The target is a BLUF domain-containing protein from Salipiger, and the binder is a 78-residue minibinder. The site poses a mixed chemical problem. A target helix offers greasy leucine and methionine side chains, but serine, aspartate, histidine and asparagine lie among them, and a tyrosine stands on a neighbouring strand. A binder has to cover the nonpolar surface without stranding the polar groups.

Every verdict on binding below derives from a predicted score for a modelled interface; nothing here is measured.

Target sequence: MIYQLLYTSVARFPRGHSSDLDILHHSMNRNPARGISGHLLRDERGFCHVIEGPKDPVRWLFARIRQDWRHSRVIERMNREVPERSFPSFTMGYGTLNPEDAAFLSRCYLDGDHGAVLAFRRVGRLAAAG
Starting binder sequence: MEFNFDFDFDSEEGLADLKSALAYLARNNPRFLRQLAAIYAIDLDDFDIEEFLANLSRDELRRLIKFARSYKRRYLRQ

This is the structural model for those sequences.
């Protein structure tokens, strides 16, 4: 079983700030050994991040993410267990979240568990396109 | 041509070689260039990779080299 998690947050630095490289570097170095994959989306407000893998490693990673001073208002939007991963193993993508997709995701978060699953799937499609 | 990020960051010769390796990676890997542009919010229409690298602070360049090493390991060693 693969544990999937989606969270959103408000970034402390403007878009284009090199601190995002530190986030990606850490993910690329540590996530493969833990079987974690996912995709990080960035807009002017902040982050929309999906991560997946074995449950205990993913929950441990999320606990550290919540404590990262580079963002605030970290909100877990979805978690679930599924038989197969949605993102290629040992990868963490990074992409821009355009205003239309940001609006779609915001509406999803208001629509309970069903909406949260739709949000996760939209991030998966955005990762595949990019 | 093969990328090599094994150079010494702390020497001027090693640093110059690392910048050359970064420029080569960006010119020969459109996906890497697009990801770099997304991270730095760069408009690629008038982008000059060598000018971009020359204008990075040492700390920013260190971050970029760490990212590039991880990128090569994950995506270019298939």
């Amino acid at each position: 079983m693969i544990y999937q998690l989606l969270y959103t947050s408000v970034a402390r630095f403007p878009r284009g700030h090199s601190s995002d490289l530190d986030i990606l570097h850490h993910s690329m170095n540590r996530n493969p050994a833990r079987g974690i994959s996912g995709h990080l989306l960035r807009d002017e407000r902040g982050f929309c991040h999906v991560i997946e893998g074995p449950k205990d490693p993913v929950r441990w990673l999320f606990a550290r993410i919540r404590q990262d001073w580079r963002h605030s208002r970290v909100i877990e939007r979805m978690n679930r267990e599924v038989p197969e991963r949605s993102f290629p193993s040992f990868t963490m993508g990074y992409g821009t979240l355009n205003p239309e997709d940001a609006a779609f995701l915001s509406r999803c978060y208001l629509d309970g568990d069903h909406g949260a699953v739709l949000a996760f799937r939209r991030v998966g499609r955005l990762a595949a396109a990019g | 041509m093969e990328f090599n990020f094994d150079f010494d960051f702390d020497s001027e010769e090693g640093l110059a070689d690392l910048k050359s390796a970064l420029a080569y990676l960006a010119r020969n890997n459109p996906r890497f260039l697009r990801q770099l542009a997304a991270i730095y919010a760069i408009d690629l229409d008038d982008f000059d990779i060598e000018e971009f690298l020359a204008n990075l602070s040492r700390d920013e360049l260190r971050r970029l080299i760490k990212f590039a090493r991880s990128y090569k390991r994950r995506y270019l060693r298939q």

In the starting model, binder helix 2 and the loop after it lie over target Leu21, Leu24, Tyr94 and Arg15. Binder helix 4 runs along the target helix, from Ser18 and Asp22 to Asn29 and Pro32. Each variant below is built on the best design so far and compared with it.

### Variant 1: position 74

The mutation is arginine 74 to lysine, near the end of binder helix 4. The arginine side chain hydrogen-bonds to the backbone of target Met28 and packs against target Pro32. Predicted binding is unchanged, and the arginine stays. Lysine only grazes target Met28 and Asn29. It keeps the positive charge, which may be why so little is lost.

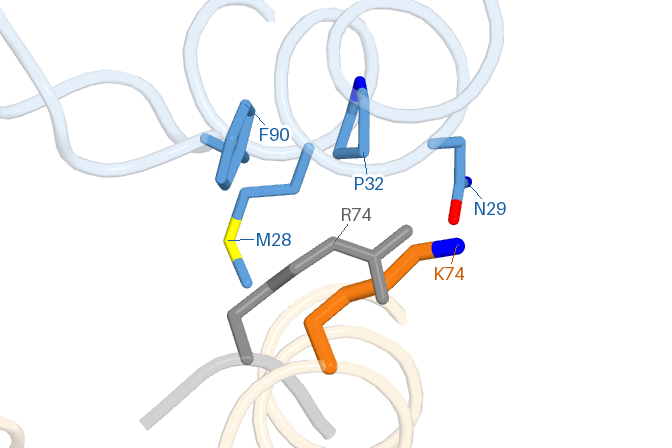
Arginine 74 to lysine near target Met28, Asn29, Pro32 and Phe90, with the old side chain gray, the new one orange and the target's residues blue. Throughout, dashed lines are the polar contacts of just the one model drawn; the text counts only contacts that most of the models share.

### Variant 2: position 39

The mutation is isoleucine 39 to leucine, in binder helix 2. Isoleucine sits against target Leu21, Leu24 and Tyr94. Predicted binding is reduced, so isoleucine is kept. The model does not place the variant reliably enough to list leucine's contacts. The two side chains are equally large and nonpolar, so the difference probably lies in shape: leucine branches farther from the backbone.

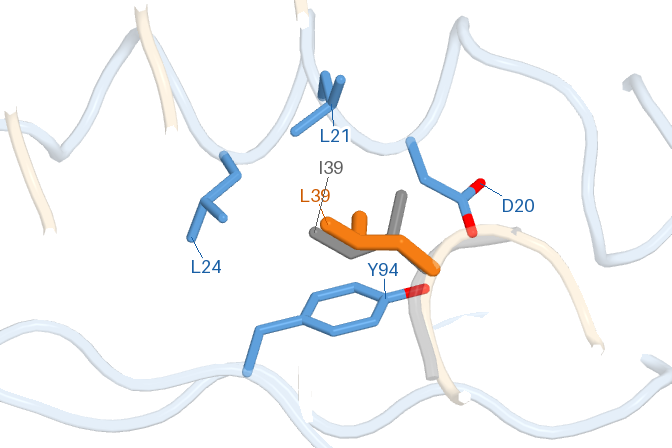
Isoleucine 39 to leucine, with target Asp20, Leu21, Leu24 and Tyr94.

### Variant 3: position 41

The mutation is alanine 41 to proline, in the loop after binder helix 2. Alanine rests against target Arg15. Predicted binding is greatly reduced, and alanine remains. No dependable arrangement emerges for the variant, so its contacts are unknown. Proline's rigid ring may not suit the backbone shape this loop needs.

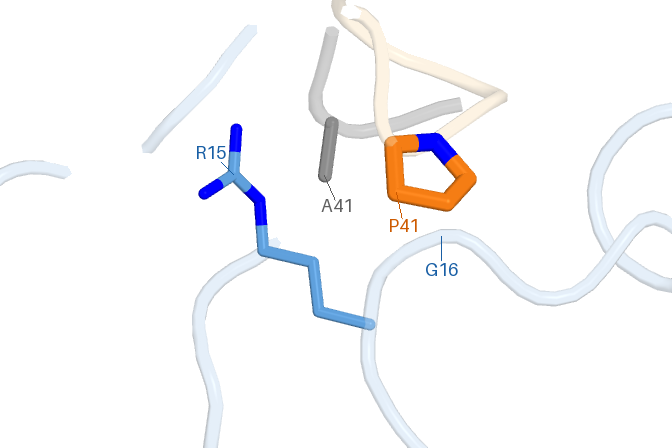
Alanine 41 to proline, laid onto the earlier design's pose, with target Arg15 and Gly16.

### Variant 4: position 39

The mutation is isoleucine 39 to valine, again in binder helix 2, where isoleucine touches target Leu21, Leu24 and Tyr94. Predicted binding is improved, and valine is carried forward in the best design so far. Valine packs against target Asp20, Leu21 and Tyr94, giving up Leu24, while binder Arg63 gains contact with target Ser19. Valine is smaller than isoleucine but also branches next to the backbone, a shape that seems to suit this spot better than leucine's.

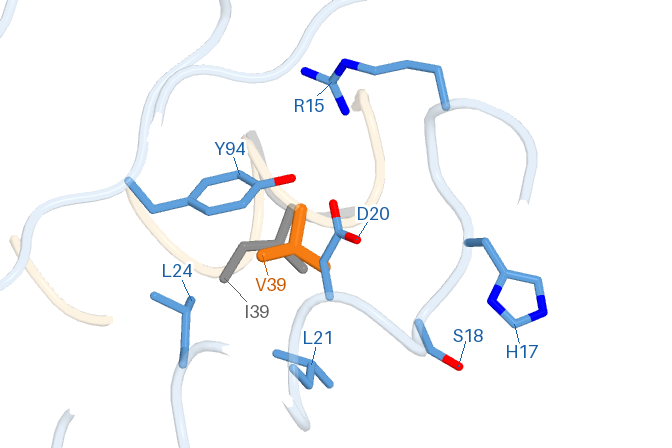
Isoleucine 39 to valine, with target Arg15, His17, Ser18, Asp20, Leu21, Leu24 and Tyr94.

### Variant 5: position 70

The mutation is serine 70 to lysine, in the middle of the contact face of binder helix 4. Serine hydrogen-bonds to target His25 and Asn29 and lies against His25 and Met28. Predicted binding is greatly reduced, and serine is retained. The variant's interface is too uncertain to read. A long, charged side chain is probably too bulky where a small polar one fits closely.

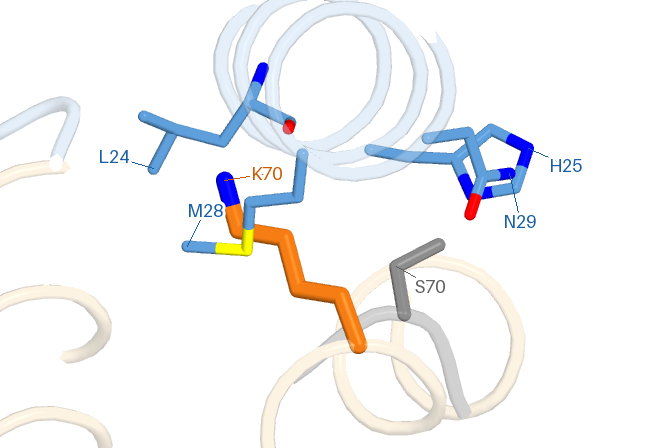
Serine 70 to lysine, laid onto the earlier design's pose, with target Leu24, His25, Met28 and Asn29.

### Variant 6: positions 38 and 63

Two mutations come together: alanine 38 to arginine in binder helix 2, and arginine 63 to glutamate in binder helix 4. Alanine 38 packs against target Tyr94, and its backbone hydrogen-bonds to target Arg15. Arginine 63 forms a salt bridge with target Asp22, hydrogen-bonds to Ser18, and also touches Ser19 and Leu21. Predicted binding is greatly reduced; neither mutation is kept. The new contacts cannot be read with confidence. Glutamate would put a negative charge near Asp22, a likely source of repulsion, but the pair does not show how much each mutation costs.

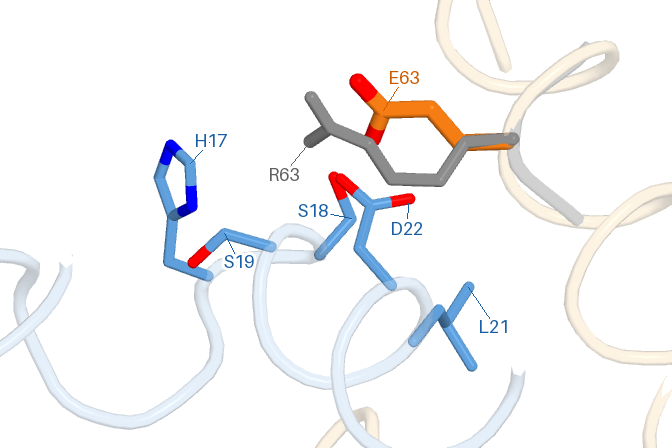
Arginine 63 to glutamate, laid onto the earlier design's pose, with target His17, Ser18, Ser19, Leu21 and Asp22.

### Variant 7: position 71

The mutation is tyrosine 71 to proline, in binder helix 4. Tyrosine packs against target Met28. Predicted binding is greatly reduced, and tyrosine stays. The model gives no trustworthy contacts for proline. Proline tends to disrupt helices, and this helix carries much of the interface, so the damage may reach beyond one side chain.

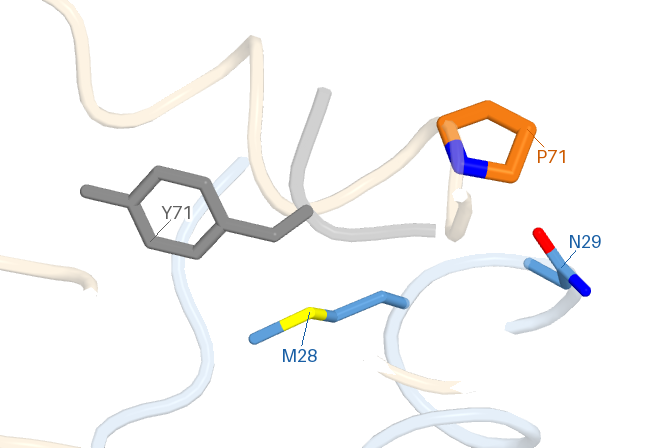
Tyrosine 71 to proline, laid onto the earlier design's pose, with target Met28 and Asn29.

### Variant 8: positions 35 and 60

Two mutations are made: glutamine 35 to methionine in binder helix 2, and glutamate 60 to aspartate in binder helix 4. Glutamine 35 has slight contact with target Met28, Met92, Gly93 and Tyr94; glutamate 60 has slight contact with target Ser18. Predicted binding is improved, and both mutations enter the best design so far. Methionine packs against target Leu24 and Met28, and aspartate hydrogen-bonds to Ser18, while binder Ser70 loses its packing on Met28. A nonpolar side chain suits the greasy patch, but the gain cannot be divided between the two.

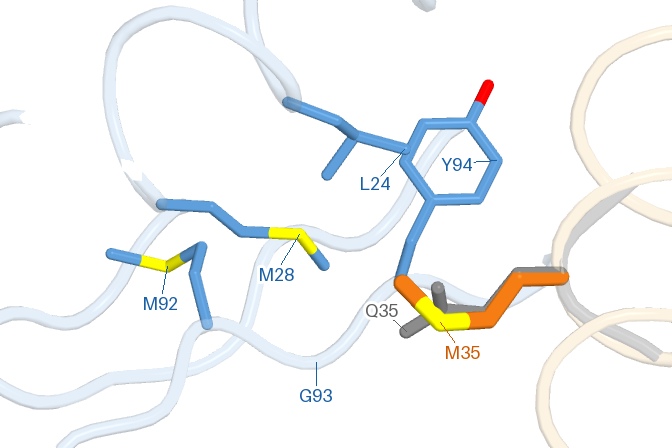
Glutamine 35 to methionine, with target Leu24, Met28, Met92, Gly93 and Tyr94.

### Variant 9: position 66

The mutation is lysine 66 to arginine, in binder helix 4. Lysine packs against target His25, and its backbone hydrogen-bonds to the same residue. Predicted binding is unchanged, so lysine is kept. Arginine still packs against His25 and gains a salt bridge with target Asp22, but the backbone hydrogen bond is no longer seen and binder Met35 loses contact with Met28. Gains and losses may roughly cancel.

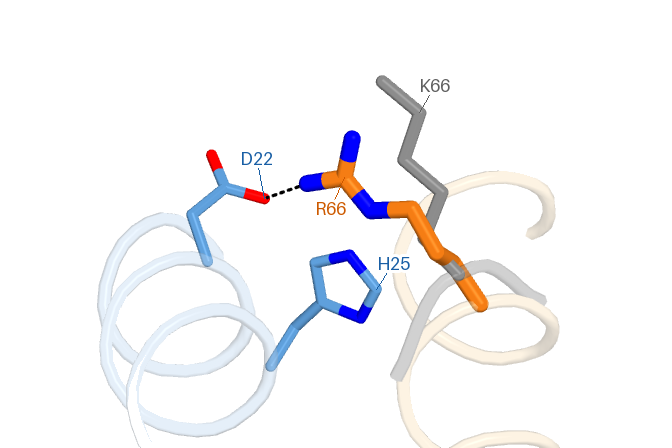
Lysine 66 to arginine, with target Asp22 and His25.

### Variant 10: position 60

The mutation is aspartate 60 to asparagine, in binder helix 4. Aspartate hydrogen-bonds to target Ser18. Predicted binding is reduced, and aspartate remains. Asparagine makes the same hydrogen bond, though binder Val39 loses its contact with target Asp20. The missing negative charge may matter, but the contacts do not show how.

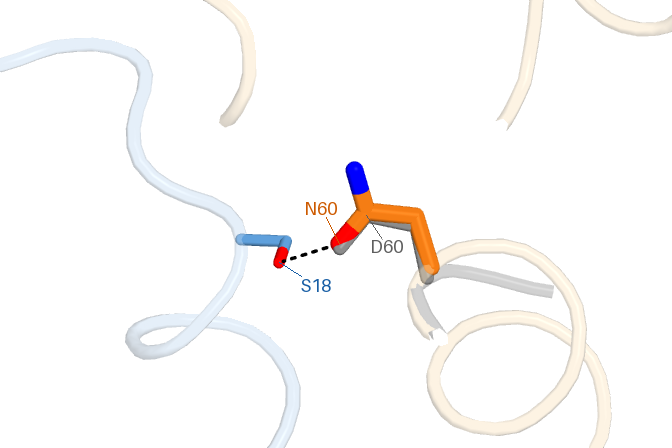
Aspartate 60 to asparagine, with target Ser18.

### Variant 11: position 75

The mutation is tyrosine 75 to tryptophan, near the end of binder helix 4. Tyrosine packs against target Met28 and Thr91. Predicted binding shows no real change, and tyrosine stays. Tryptophan touches the same two residues, while binder Arg74 shifts its hydrogen bond from the backbone of Phe90 to that of Met28. Either large aromatic side chain appears to serve here.

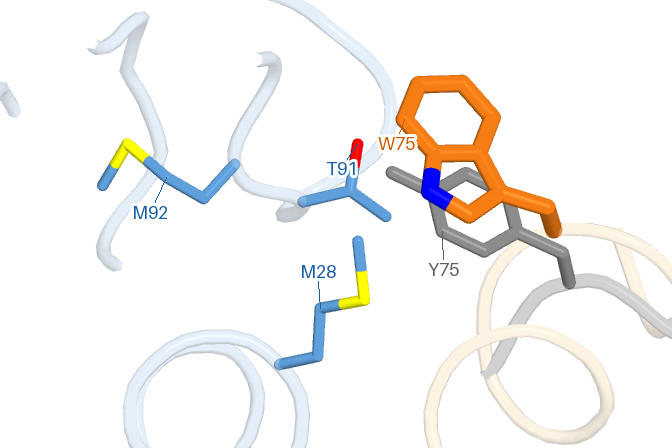
Tyrosine 75 to tryptophan, with target Met28, Thr91 and Met92.

### Variant 12: position 67

The mutation is phenylalanine 67 to tryptophan, in binder helix 4. Phenylalanine covers target Leu21, Leu24 and Met28. Predicted binding holds level, and phenylalanine is retained. Tryptophan keeps those contacts and adds target His25. Its extra size brings no predicted benefit, perhaps because phenylalanine already covers the nonpolar patch.

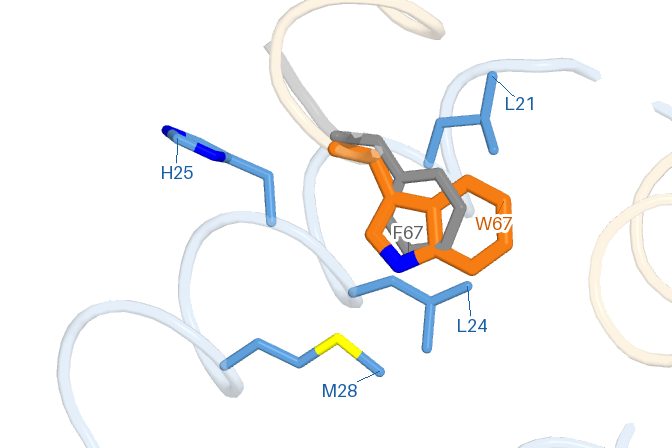
Phenylalanine 67 to tryptophan, with target Leu21, Leu24, His25 and Met28.

### Variant 13: position 74

The mutation is arginine 74 to leucine, near the end of binder helix 4. Arginine now packs against target Pro32, Phe90 and Thr91, and its side chain hydrogen-bonds to the backbone of Phe90. Predicted binding is improved, and leucine joins the best design so far. It packs against target Met28 and Pro32. A nonpolar side chain probably matches these neighbours better than a charged one, which also fits lysine's failure to help.

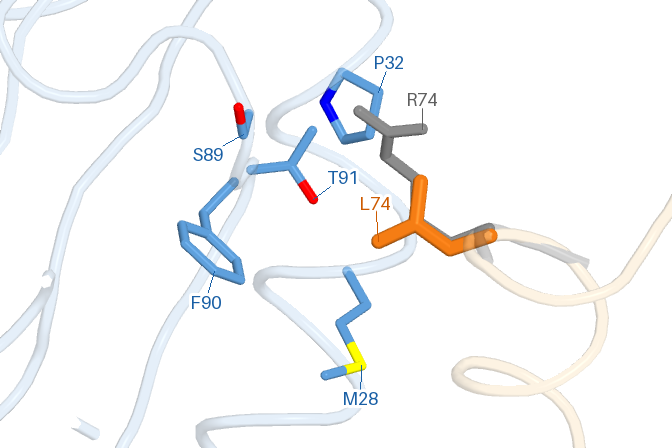
Arginine 74 to leucine, with target Met28, Pro32, Ser89, Phe90 and Thr91.

### Variant 14: positions 60 and 73

Two mutations are paired in binder helix 4: aspartate 60 to tryptophan and arginine 73 to glutamine. Aspartate hydrogen-bonds to target Ser18, and arginine to target Asn29. Predicted binding is greatly reduced, and both original residues stay. Tryptophan packs against target His17 and Ser18, but glutamine has no steady contact, and binder Arg63 loses its hydrogen bond to Ser18. The bulky tryptophan may disturb Arg63, though the pair leaves the blame unassigned.

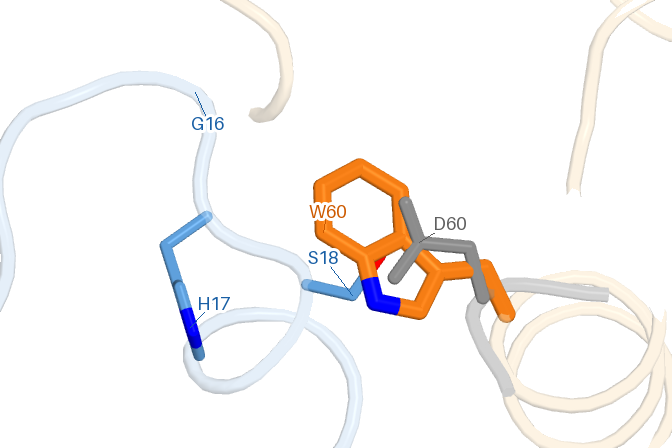
Aspartate 60 to tryptophan, with target Gly16, His17 and Ser18.

### Variant 15: position 15

The mutation is leucine 15 to alanine, in binder helix 1. Leucine has no steady contact with the target. Predicted binding is unchanged, and leucine is kept. Alanine makes no steady contact either, which fits a position away from the interface.

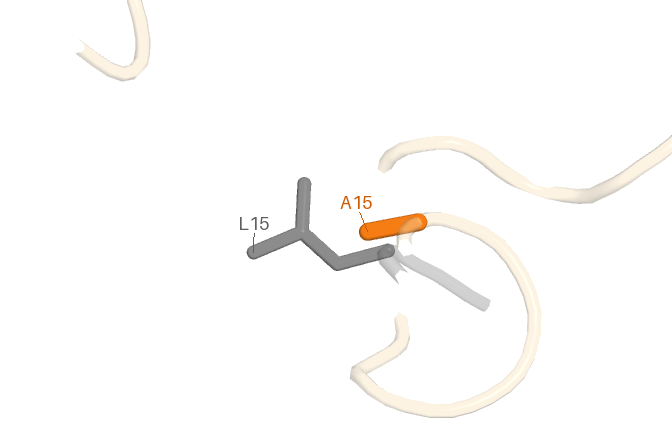
Leucine 15 to alanine, with no target residue close enough to be drawn.

### Variant 16: positions 38 and 40

Two mutations meet in binder helix 2: alanine 38 to leucine and tyrosine 40 to serine. Alanine packs against target Tyr94, and tyrosine against target Ser18 and Leu21. Predicted binding is greatly reduced, and neither mutation is adopted. Leucine still reaches Tyr94, but serine has only slight contact with target Gly16, and binder Met35 and Tyr71 lose contacts with Leu24 and Met28. Losing tyrosine's broad surface is a plausible cause, though leucine 38 may contribute.

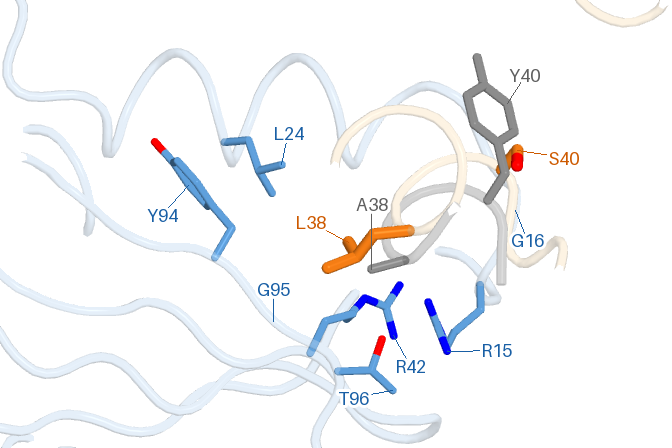
Alanine 38 to leucine and tyrosine 40 to serine, with target Arg15, Gly16, Leu24, Arg42, Tyr94, Gly95 and Thr96.

### Variant 17: position 56

The mutation is leucine 56 to serine, in a binder loop. Leucine has no steady contact with the target. Predicted binding stays the same, and leucine remains. Serine makes no steady contact either, so the interface offers little reason for a change.

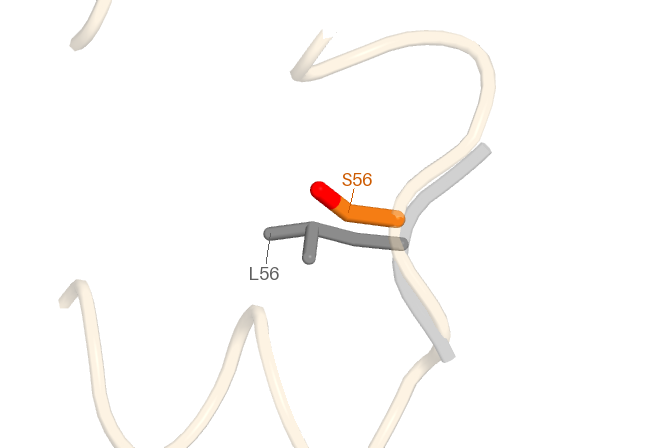
Leucine 56 to serine, with no target residue close enough to be drawn.

### Variant 18: positions 64 and 66

Two mutations are combined in binder helix 4: leucine 64 to isoleucine and lysine 66 to arginine. Leucine packs against target Leu21; lysine packs against target His25 and hydrogen-bonds to it through its backbone. Predicted binding is unchanged, and neither mutation is kept. Isoleucine still covers Leu21, and arginine again forms a salt bridge with Asp22 while binder Tyr71 loses contact with Met28. Isoleucine is as nonpolar as leucine, which may explain the small effect.

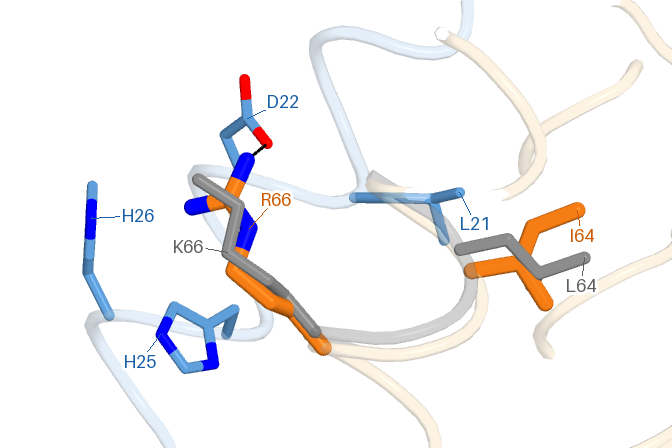
Leucine 64 to isoleucine and lysine 66 to arginine, with target Leu21, Asp22, His25 and His26.

### The final design

The best design overall is the one reached at variant 13. It carries methionine 35, valine 39, aspartate 60 and leucine 74, and its predicted binding is greatly improved over the start.

Final binder sequence: MEFNFDFDFDSEEGLADLKSALAYLARNNPRFLRMLAAVYAIDLDDFDIEEFLANLSRDDLRRLIKFARSYKRLYLRQ

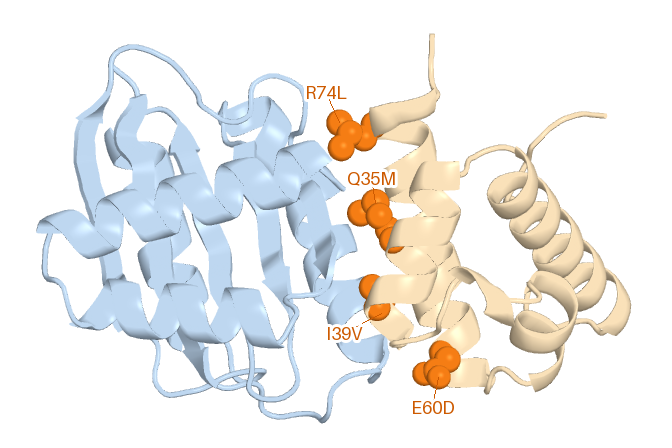
The whole final complex, with the target pale blue, the binder pale orange and the side chains that differ from the start shown as orange spheres.

### What this target wants from a binder

The predictions favor nonpolar side chains over the target's greasy surface. Phenylalanine 67 covers Leu21, Leu24 and Met28, and tryptophan does about as well. Leucine 74 is favored over arginine or lysine beside Met28 and Pro32. Methionine 35 looks useful over Leu24 and Met28, although it was tested only together with aspartate 60. At position 39, valine is preferred to isoleucine, and isoleucine to leucine, so shape counts as well as greasiness. Position 64 tolerates leucine or isoleucine, and position 75 tyrosine or tryptophan.

Around this surface, polar groups need matching partners. Aspartate 60 is favored over asparagine near Ser18, and serine 70 over lysine beside His25. Arginine 63 pairs with Asp22 and arginine 73 with Asn29; keeping both is prudent, though each was replaced only alongside another mutation. The same doubt applies to keeping alanine 38 small and tyrosine 40 large. Lysine or arginine serves at position 66.

The predictions advise against proline at positions 41 and 71, and against a bulky charged side chain at position 70. Mutations away from the interface, at positions 15 and 56, bring no predicted gain.